Tuning a helical minibinder against YceD

The site on YceD, the large ribosomal RNA subunit accumulation protein of Gammaproteobacteria, mixes acidic side chains with greasy ones. A binder has to cover the nonpolar surface without stranding charged groups away from water. Here the task falls to a 64-residue minibinder with two helices. Nothing below was measured: all structures and outcomes are computed.

Target sequence: MLDQLPELIDPVVFAERRSHIVGRLGLQRLGRLSDFLFDKEGELQVDLQFYKEGKVPIIEGRIEGNLTLTCQSCMQALAWPVNKAVKIGMVQTIEQADRLEEDFEPMMVADNKMSLPAIIEDEVIISLPDYPRHASACFQSTSTEKLPEPQIEEQEPDNPFSVLAKLKITGDQ

Starting binder: GRRERILRAIAEVDAPAQRFVARQERRWRAAGGEGRAEIIMKKQIREAEPYYRREKAELEALLQ

Predicted complex (target, then binder):
């Protein structure tokens, strides 16, 4: 079977139908994840149940597979198993997000179409270590424990989203 | 009066938005508080901001 996952979904329709997606997603289709991979061979197994919690479409299920990451110590292949639980509430307002049970992850949807591969890719990227390396020494770089960084606390922001301006995105060309 | 009720409603939009941002930050910390998870959580917060602005703008329009 070439590809069992729909690329674009209407989450309301899928949730109303109580759709159950069981399929495979080739790693070649995951462009953002490919930056972390030693090779792009293989696939993820996806088992996702759509349903409604009140009026909110829910995706619940599991993403499984084996990735080959690039070890950051020796630059060789590093096997990395993926077994990520998914429990996402697809909301259209902040109030809906606020009402979700805490074990659901809110995701804002701007319209009635979203990319299922992109959602899966985000969940897998979140699960990856920032510094993938073999458990045993394969090429030892100097290991440095992080020093405590200064904490900047802001107690009364004017705009709840002003935190984005304070989270530095450093990477000027 | 009516104006005061609208101003209170505007302020009450902030509390759910603050909880949403805090919820994303807790999720980010639970994932290790590191670069990959931070990037995804920032994206989710950024995508939510237009919904907050739209709701406040609709309430502010009622003051006119």
């Amino acid at each position: 079977m070439l590809d069992q996952l729909p690329e674009l979904i209407d989450p309301v329709v899928f949730a109303e139908r109580r759709s159950h997606i069981v399929g495979r997603l080739g790693l070649q289709r995951l462009g953002r994840l490919s930056d972390f991979l030693f090779d792009k061979e293989g696939e993820l197994q996806v088992d996702l149940q759509f349903y409604k919690e009140g009026k909110v479409p829910i995706i619940e299920g599991r993403i499984e597979g084996n990735l080959t990451l690039t070890c950051q110590s020796c630059m060789q292949a590093l096997a990395w198993p993926v077994n990520k639980a998914v429990k996402i509430g697809m909301v259209q307002t902040i109030e809906q997000a606020d009402r979700l049970e805490e074990d659901f992850e809110p995701m804002m949807v701007a319209d009635n179409k979203m990319s299922l591969p992109a959602i899966i890719e985000d969940e897998v990227i979140i699960s990856l270590p920032d510094y993938p390396r073999h458990a045993s020494a394969c090429f030892q770089s100097t290991s440095t424990e992080k020093l405590p960084e200064p904490q900047i606390e802001e107690q009364e922001p004017d705009n709840p989203f002003s935190v984005l301006a304070k989270l530095k995105i450093t990477g000027d060309q | 009066g009516r104006r005061e009720r609208i101003l209170r409603a505007i302020a009450e939009v902030d509390a759910p938005a603050q909880r949403f941002v805090a919820r994303q930050e807790r999720r980010w910390r639970a994932a290790g508080g590191e670069g990959r998870a931070e990037i995804i959580m920032k994206k989710q917060i950024r995508e939510a901001e237009p919904y907050y602005r739209r709701e406040k703008a609709e309430l502010e329009a009622l003051l006119q």

Each variant is built on the best design so far and compared with it. Target residues are always marked as such, and all others belong to the binder.

The first variant, R19I/R27A, removes two arginines from helix 1. Their contacts are unknown, since the starting binder cannot be placed reliably on the target. The pair is predicted to render the binder less potent. The variant has no dependable placement either, so contacts cannot explain the result, and both arginines stay.

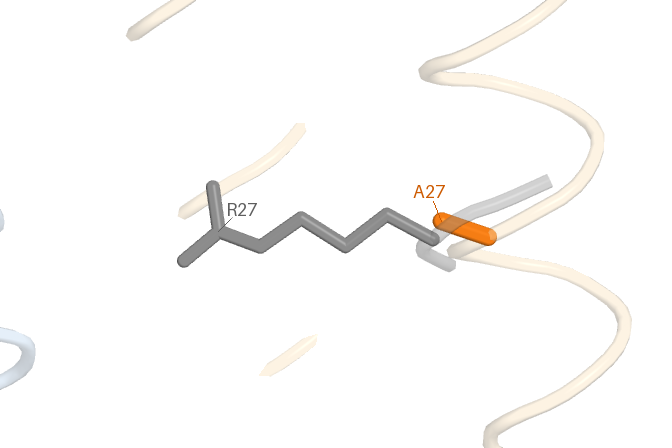
R27A is shown with the old side chain gray and the new one orange; target residues, blue in the close-ups, are too distant to appear here. Each close-up shows one of several predicted models, with close polar atoms joined by dashes; the text goes by what most predictions agree on, which may be fewer bonds.

Q44R replaces a helix 2 glutamine whose partners are likewise unknown. Basically, it pushes predicted binding upward. The binder now has a defined position, with Arg44 forming salt bridges to target Glu105 and Asp122. A long, positive side chain probably anchors these acids as neutral glutamine could not. The change is carried forward.

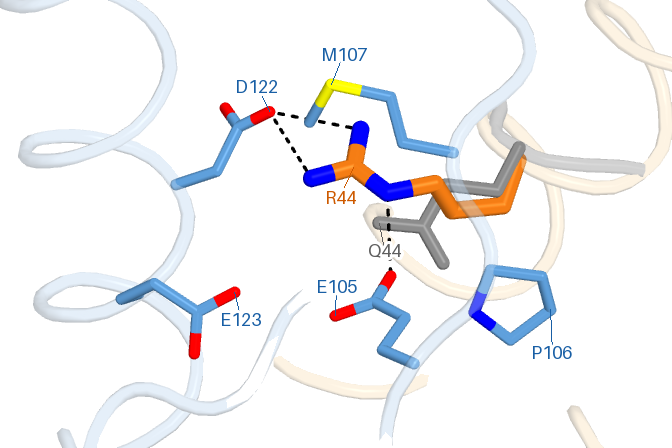
Q44R is shown with target Glu105, Asp122 and Glu123.

R26V/I40L alters Arg26 in helix 1, which pairs with target Glu102, and Ile40 in helix 2, which rests against target Asp122, Ile125 and Ile126. Carrying both changes, the modelled complex appears less stable, and the binder loses its defined position. The missing charge, the altered branching or both could be responsible. Neither change is kept.

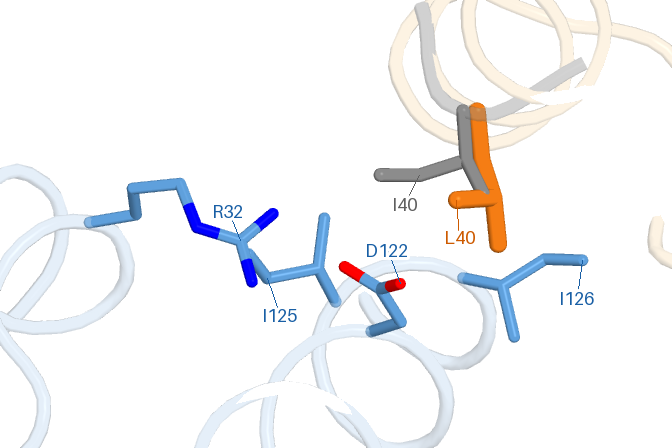
I40L is shown with target Arg32, Asp122, Ile125 and Ile126.

E34T/A48W changes Glu34, a loop residue lying against the similarly charged target Asp130, and Ala48 in helix 2, which touches target Met108. The model suggests that the pair leaves affinity far higher than before. The binder shifts, with Thr34 still beside target Asp130 and Trp48 spreading over target Val91, Thr93, Ile94 and Met108. Relief of repulsion and greater burial are both plausible, but this variant cannot separate them. Both changes are kept.

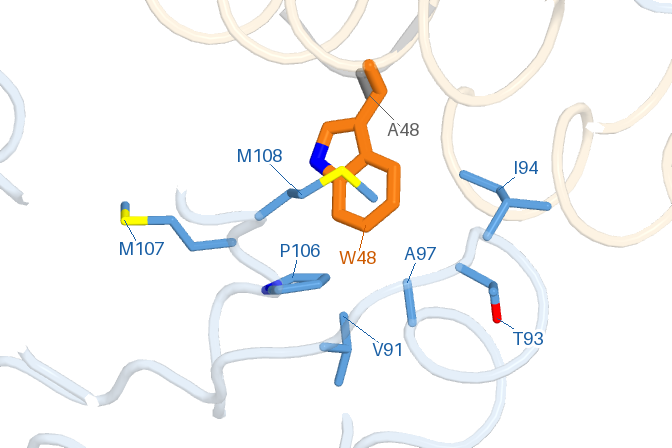
A48W is shown with target Val91, Thr93, Ile94 and Met108.

R23E/A31Y changes two helix 1 residues. Arg23 hydrogen-bonds to the target backbone at Ala97, Leu100, Glu101 and Phe104, while Ala31 only grazes target Ile126. Carrying this pair, the binder is expected to be far weaker, and it can no longer be placed reliably. Glutamate cannot donate those hydrogen bonds and brings negative charge to an acidic region, though the bulky tyrosine may also contribute. The pair is dropped.

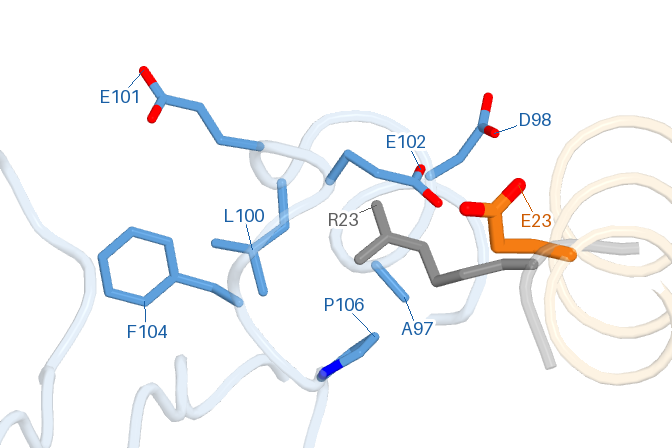
R23E is shown with target Ala97, Leu100, Glu101 and Phe104.

R36P sits near the beginning of helix 2, where Arg36 touches target Phe36 and makes a backbone hydrogen bond to target Asp130. The predicted call: better. Pro36 nestles against target Phe36, Ile125 and Leu128. Its compact ring probably suits this nonpolar patch, and proline is usually comfortable in the first turn of a helix. It joins the best design so far.

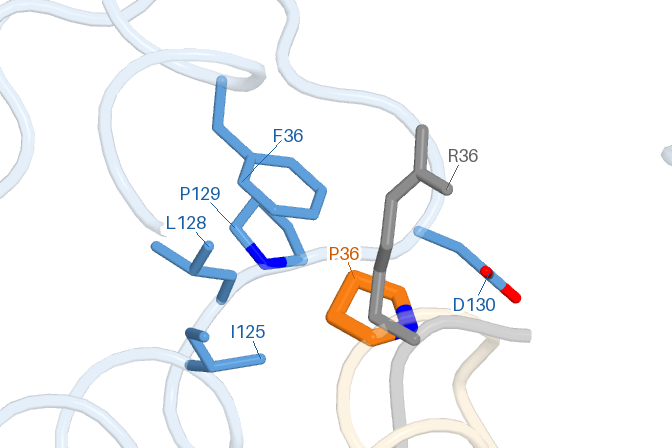
R36P is shown with target Phe36, Ile125, Leu128 and Asp130.

P16Q replaces a proline within helix 1 that contacts target Asp98. The change is predicted to render the binder more potent. Gln16 touches the same residue, while Val13 reaches target Ile94 and Glu25 gains a hydrogen bond to target Asn159. Proline interrupts backbone hydrogen bonding in the middle of a helix, so the benefit may come from a more regular helix. Gln16 is retained.

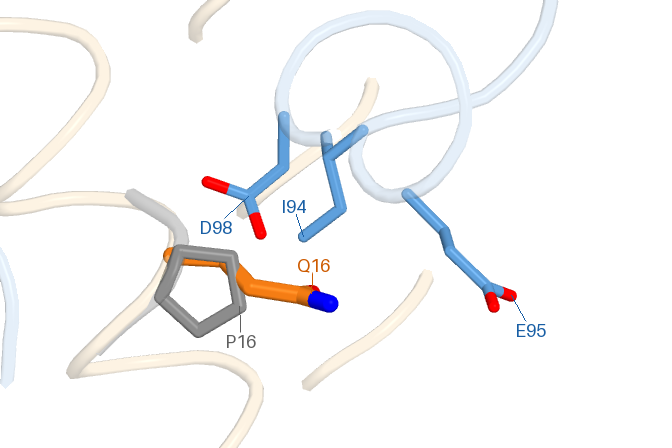
P16Q is shown with target Ile94, Glu95 and Asp98.

W48A/Y51V removes two aromatic rings from helix 2. Trp48 covers target Ile94 and Met108, while Tyr51 touches target Gln92 and Met108 and hydrogen-bonds to the target backbone at Val109 and Ala110. Basically, the pair moves predicted binding almost nowhere. Ala48 makes only faint contact, but Val51 meets target Thr93 and Met108, and Glu55 gains a hydrogen bond to the backbone of target Ile94. These contacts may compensate, and the result cautions against crediting tryptophan alone for the earlier gain. Both rings stay.

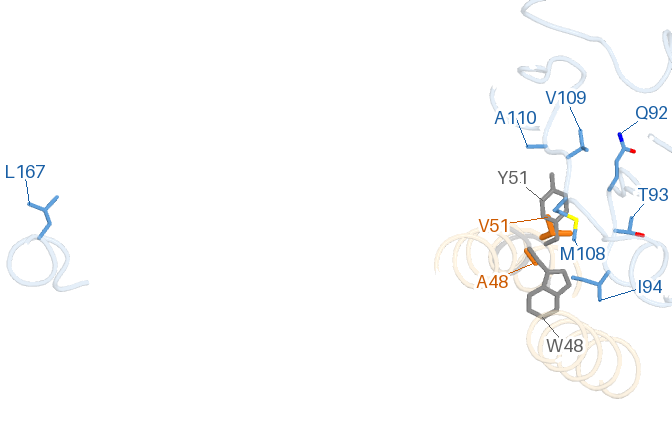
W48A/Y51V is shown with target Gln92, Thr93, Ile94 and Met108.

R19M replaces the helix 1 arginine that forms a salt bridge with target Asp98. Carrying it, the modelled complex appears less stable. Met19 merely brushes that aspartate, and the binder shifts. Methionine offers length without charge, which suggests that the charge matters, in keeping with the earlier variant containing R19I. Arg19 remains.

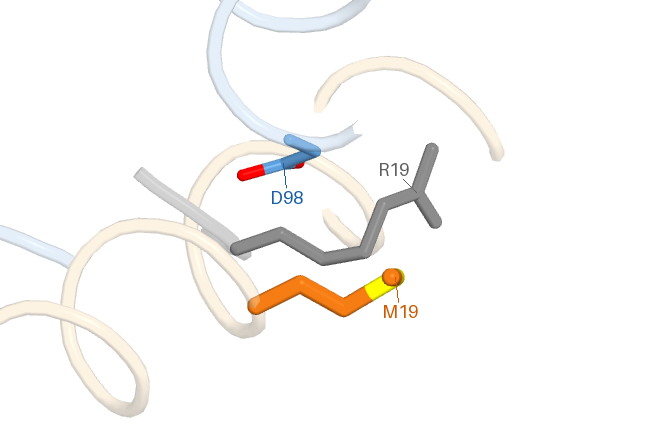
R19M is shown with target Asp98.

E25Y changes a helix 1 glutamate that hydrogen-bonds to target Asn159 and leans on target Phe161. The model suggests that it leaves affinity lower than before. Tyr25 finds no lasting partner, the binder moves, and Val21 and Trp28 lose contact with target Phe161 and Pro160, respectively. In this background the ring apparently fails to replace what glutamate supplied, and it is not kept.

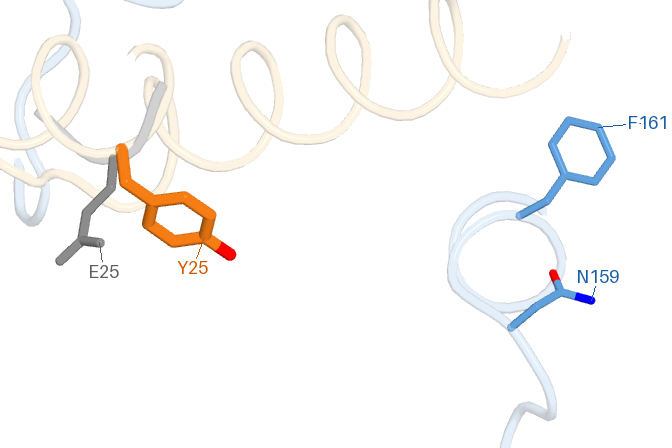
E25Y is shown with target Asn159 and Phe161.

E55K reverses the charge of a helix 2 residue touching target Ile94. Carrying it, the binder is expected to be about as strong as the best design so far. Lys55 keeps that contact and adds a salt bridge to target Glu95. Such a pair may earn little if water already serves both charges well. Glu55 stays.

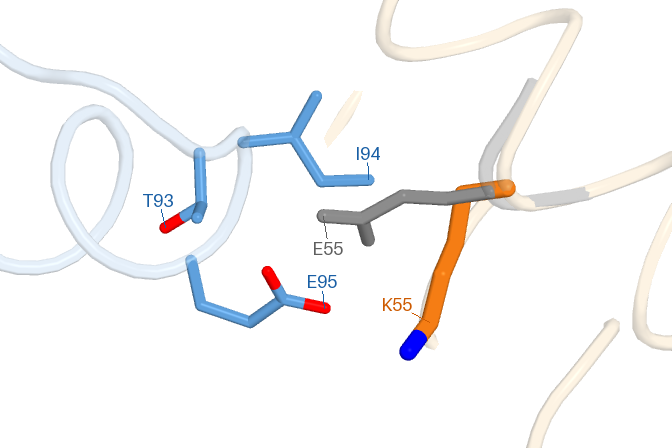
E55K is shown with target Thr93, Ile94 and Glu95.

E49P replaces a glutamate in the middle of helix 2 that lies against target Leu167. The predicted call: worse. Pro49 has no consistent target contact, and Arg44 trades its salt bridge with target Asp122 for one with target Glu123. Unlike Pro36, this proline probably distorts its helix. It is discarded.

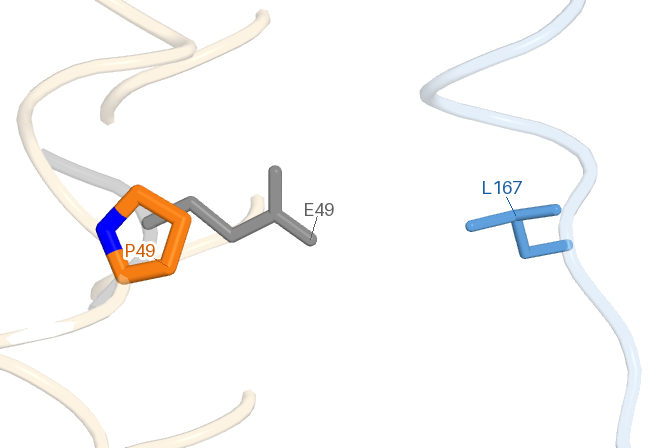
E49P is shown with target Leu167.

V13L/Y51V enlarges the helix 1 valine beside target Ile94 and removes the tyrosine that bonds to the target backbone at Val109 and Ala110. The pair is predicted to render the binder neither more nor less potent. Leu13 still meets target Ile94, Val51 touches target Ile94 and Met108, and Glu55 again bonds to the target backbone. The tyrosine's hydrogen bonds seem replaceable, but the pair is not adopted.

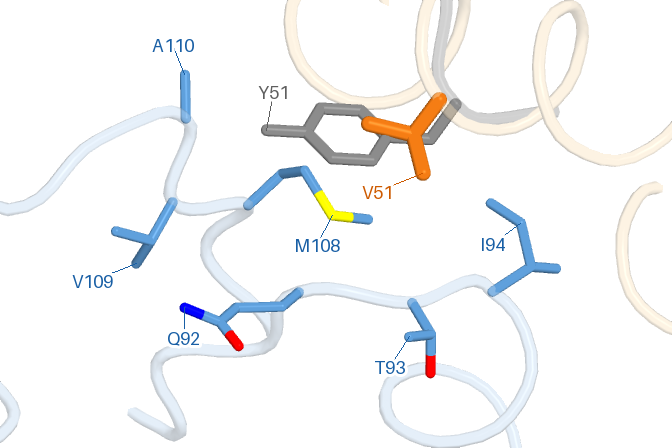
Y51V is shown with target Gln92, Ile94, Met108, Val109 and Ala110.

R44V replaces the helix 2 arginine that bridges target Glu105 and Asp122. Basically, it pushes predicted binding sharply downward. Val44 makes no sustained contact, and the binder shifts. Together with the glutamine comparison, this suggests that the position needs both reach and positive charge. Arg44 is retained.

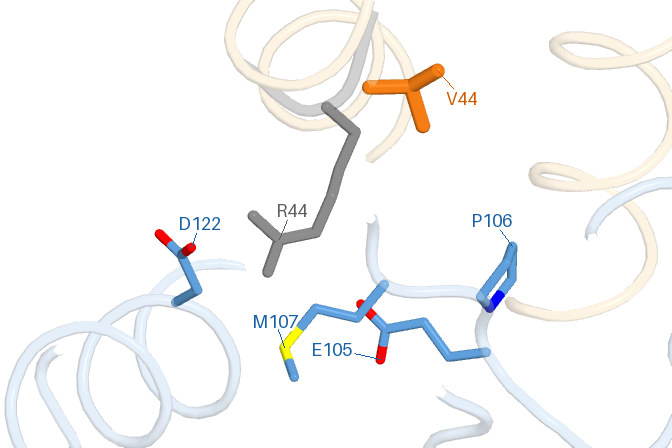
R44V is shown with target Glu105, Pro106, Met107 and Asp122.

V13L now comes alone, lengthening the helix 1 side chain that touches target Ile94. Carrying it, the modelled complex appears about as stable as before. Leucine meets the same partner, so either aliphatic residue seems adequate. Val13 stays.

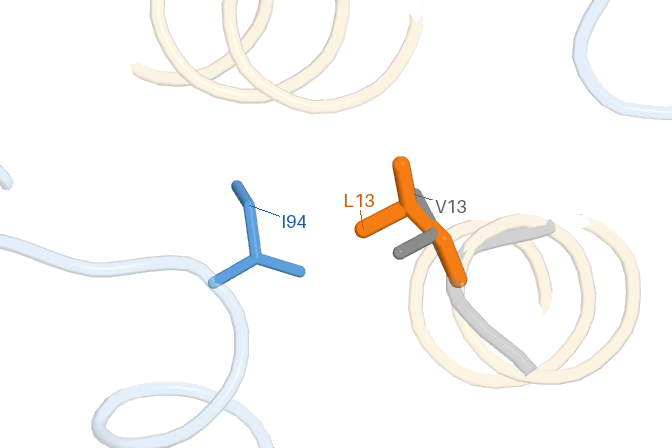
V13L is shown with target Ile94.

A37L enlarges an alanine early in helix 2 that sits against target Ile126. The model suggests that it leaves affinity far lower than before. Leu37 still touches that isoleucine, but Met41 loses it, and Glu25 loses its hydrogen bond to target Asn159. The larger side chain probably acts as a wedge where the surfaces fit closely. Ala37 remains.

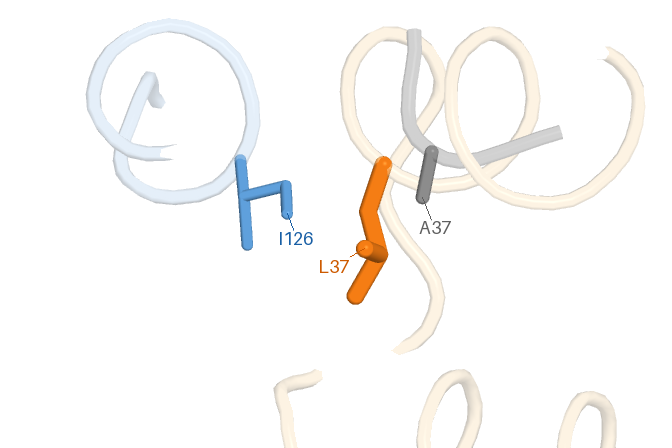
A37L is shown with target Ile126.

V13L/E25Y combines two helix 1 changes, at the valine touching target Ile94 and the glutamate bonded to target Asn159. Carrying both, the binder is expected to be little different from the best design so far. Leu13 keeps its partner, while Tyr25 now hydrogen-bonds to the backbone of target Asp158 and lies along target Asn159, Pro160 and Val163. These contacts may explain why tyrosine is tolerated here, though how the distant leucine enables them is unclear. The pair is not adopted.

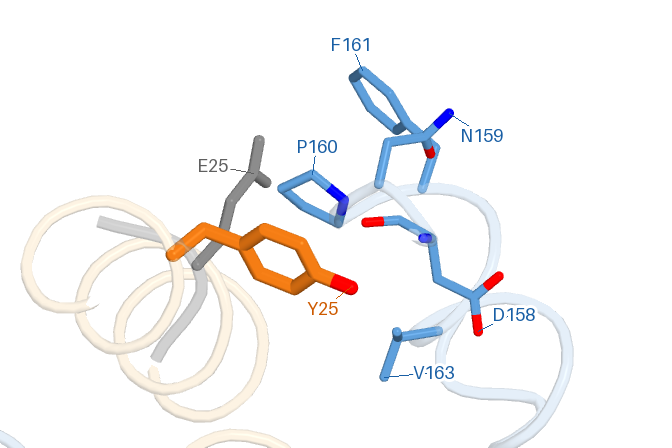
E25Y is shown with target Asp158, Asn159, Pro160, Phe161 and Val163.

The best design overall carries P16Q/E34T/R36P/Q44R/A48W. It is predicted to bind far better than the start, with a confidently modelled interface.

Final binder: GRRERILRAIAEVDAQAQRFVARQERRWRAAGGTGPAEIIMKKRIREWEPYYRREKAELEALLQ

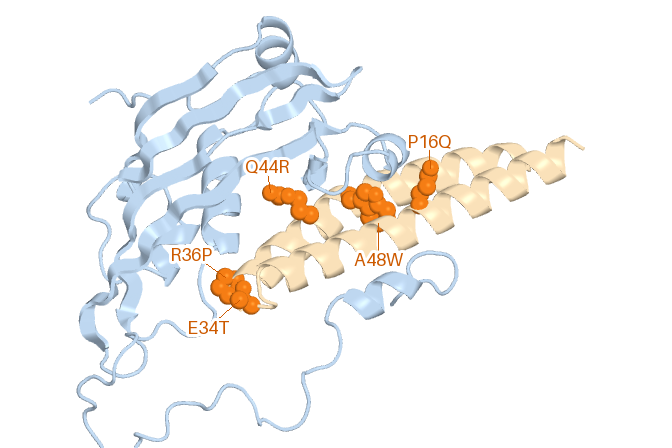
The whole final complex is shown with the target pale blue, the binder pale orange and the side chains that differ from the start as orange spheres.

The predictions favor long, positive side chains facing this target's acids, above all Arg44 between target Glu105 and Asp122, and also Arg19 beside target Asp98. Arg23 against the target backbone, Arg26 near target Glu102 and a neutral residue at position 34 fit the same picture, although their evidence comes from paired changes.

Around target Ile125 and Ile126, the favored side chains are nonpolar and close-fitting: proline at 36, a small alanine at 37 and, less certainly, isoleucine at 40. Val21, Trp28, Met41 and Ile45 surround target Phe161, with glutamate the more dependable choice at nearby position 25. The patch around target Ile94 and Met108 is more forgiving, accepting different nonpolar sizes at binder positions 13, 48 and 51 in the combinations tried, and either charge at 55. The predictions argue against removing the anchoring arginines, adding bulk at 37 or placing proline in the middle of either helix.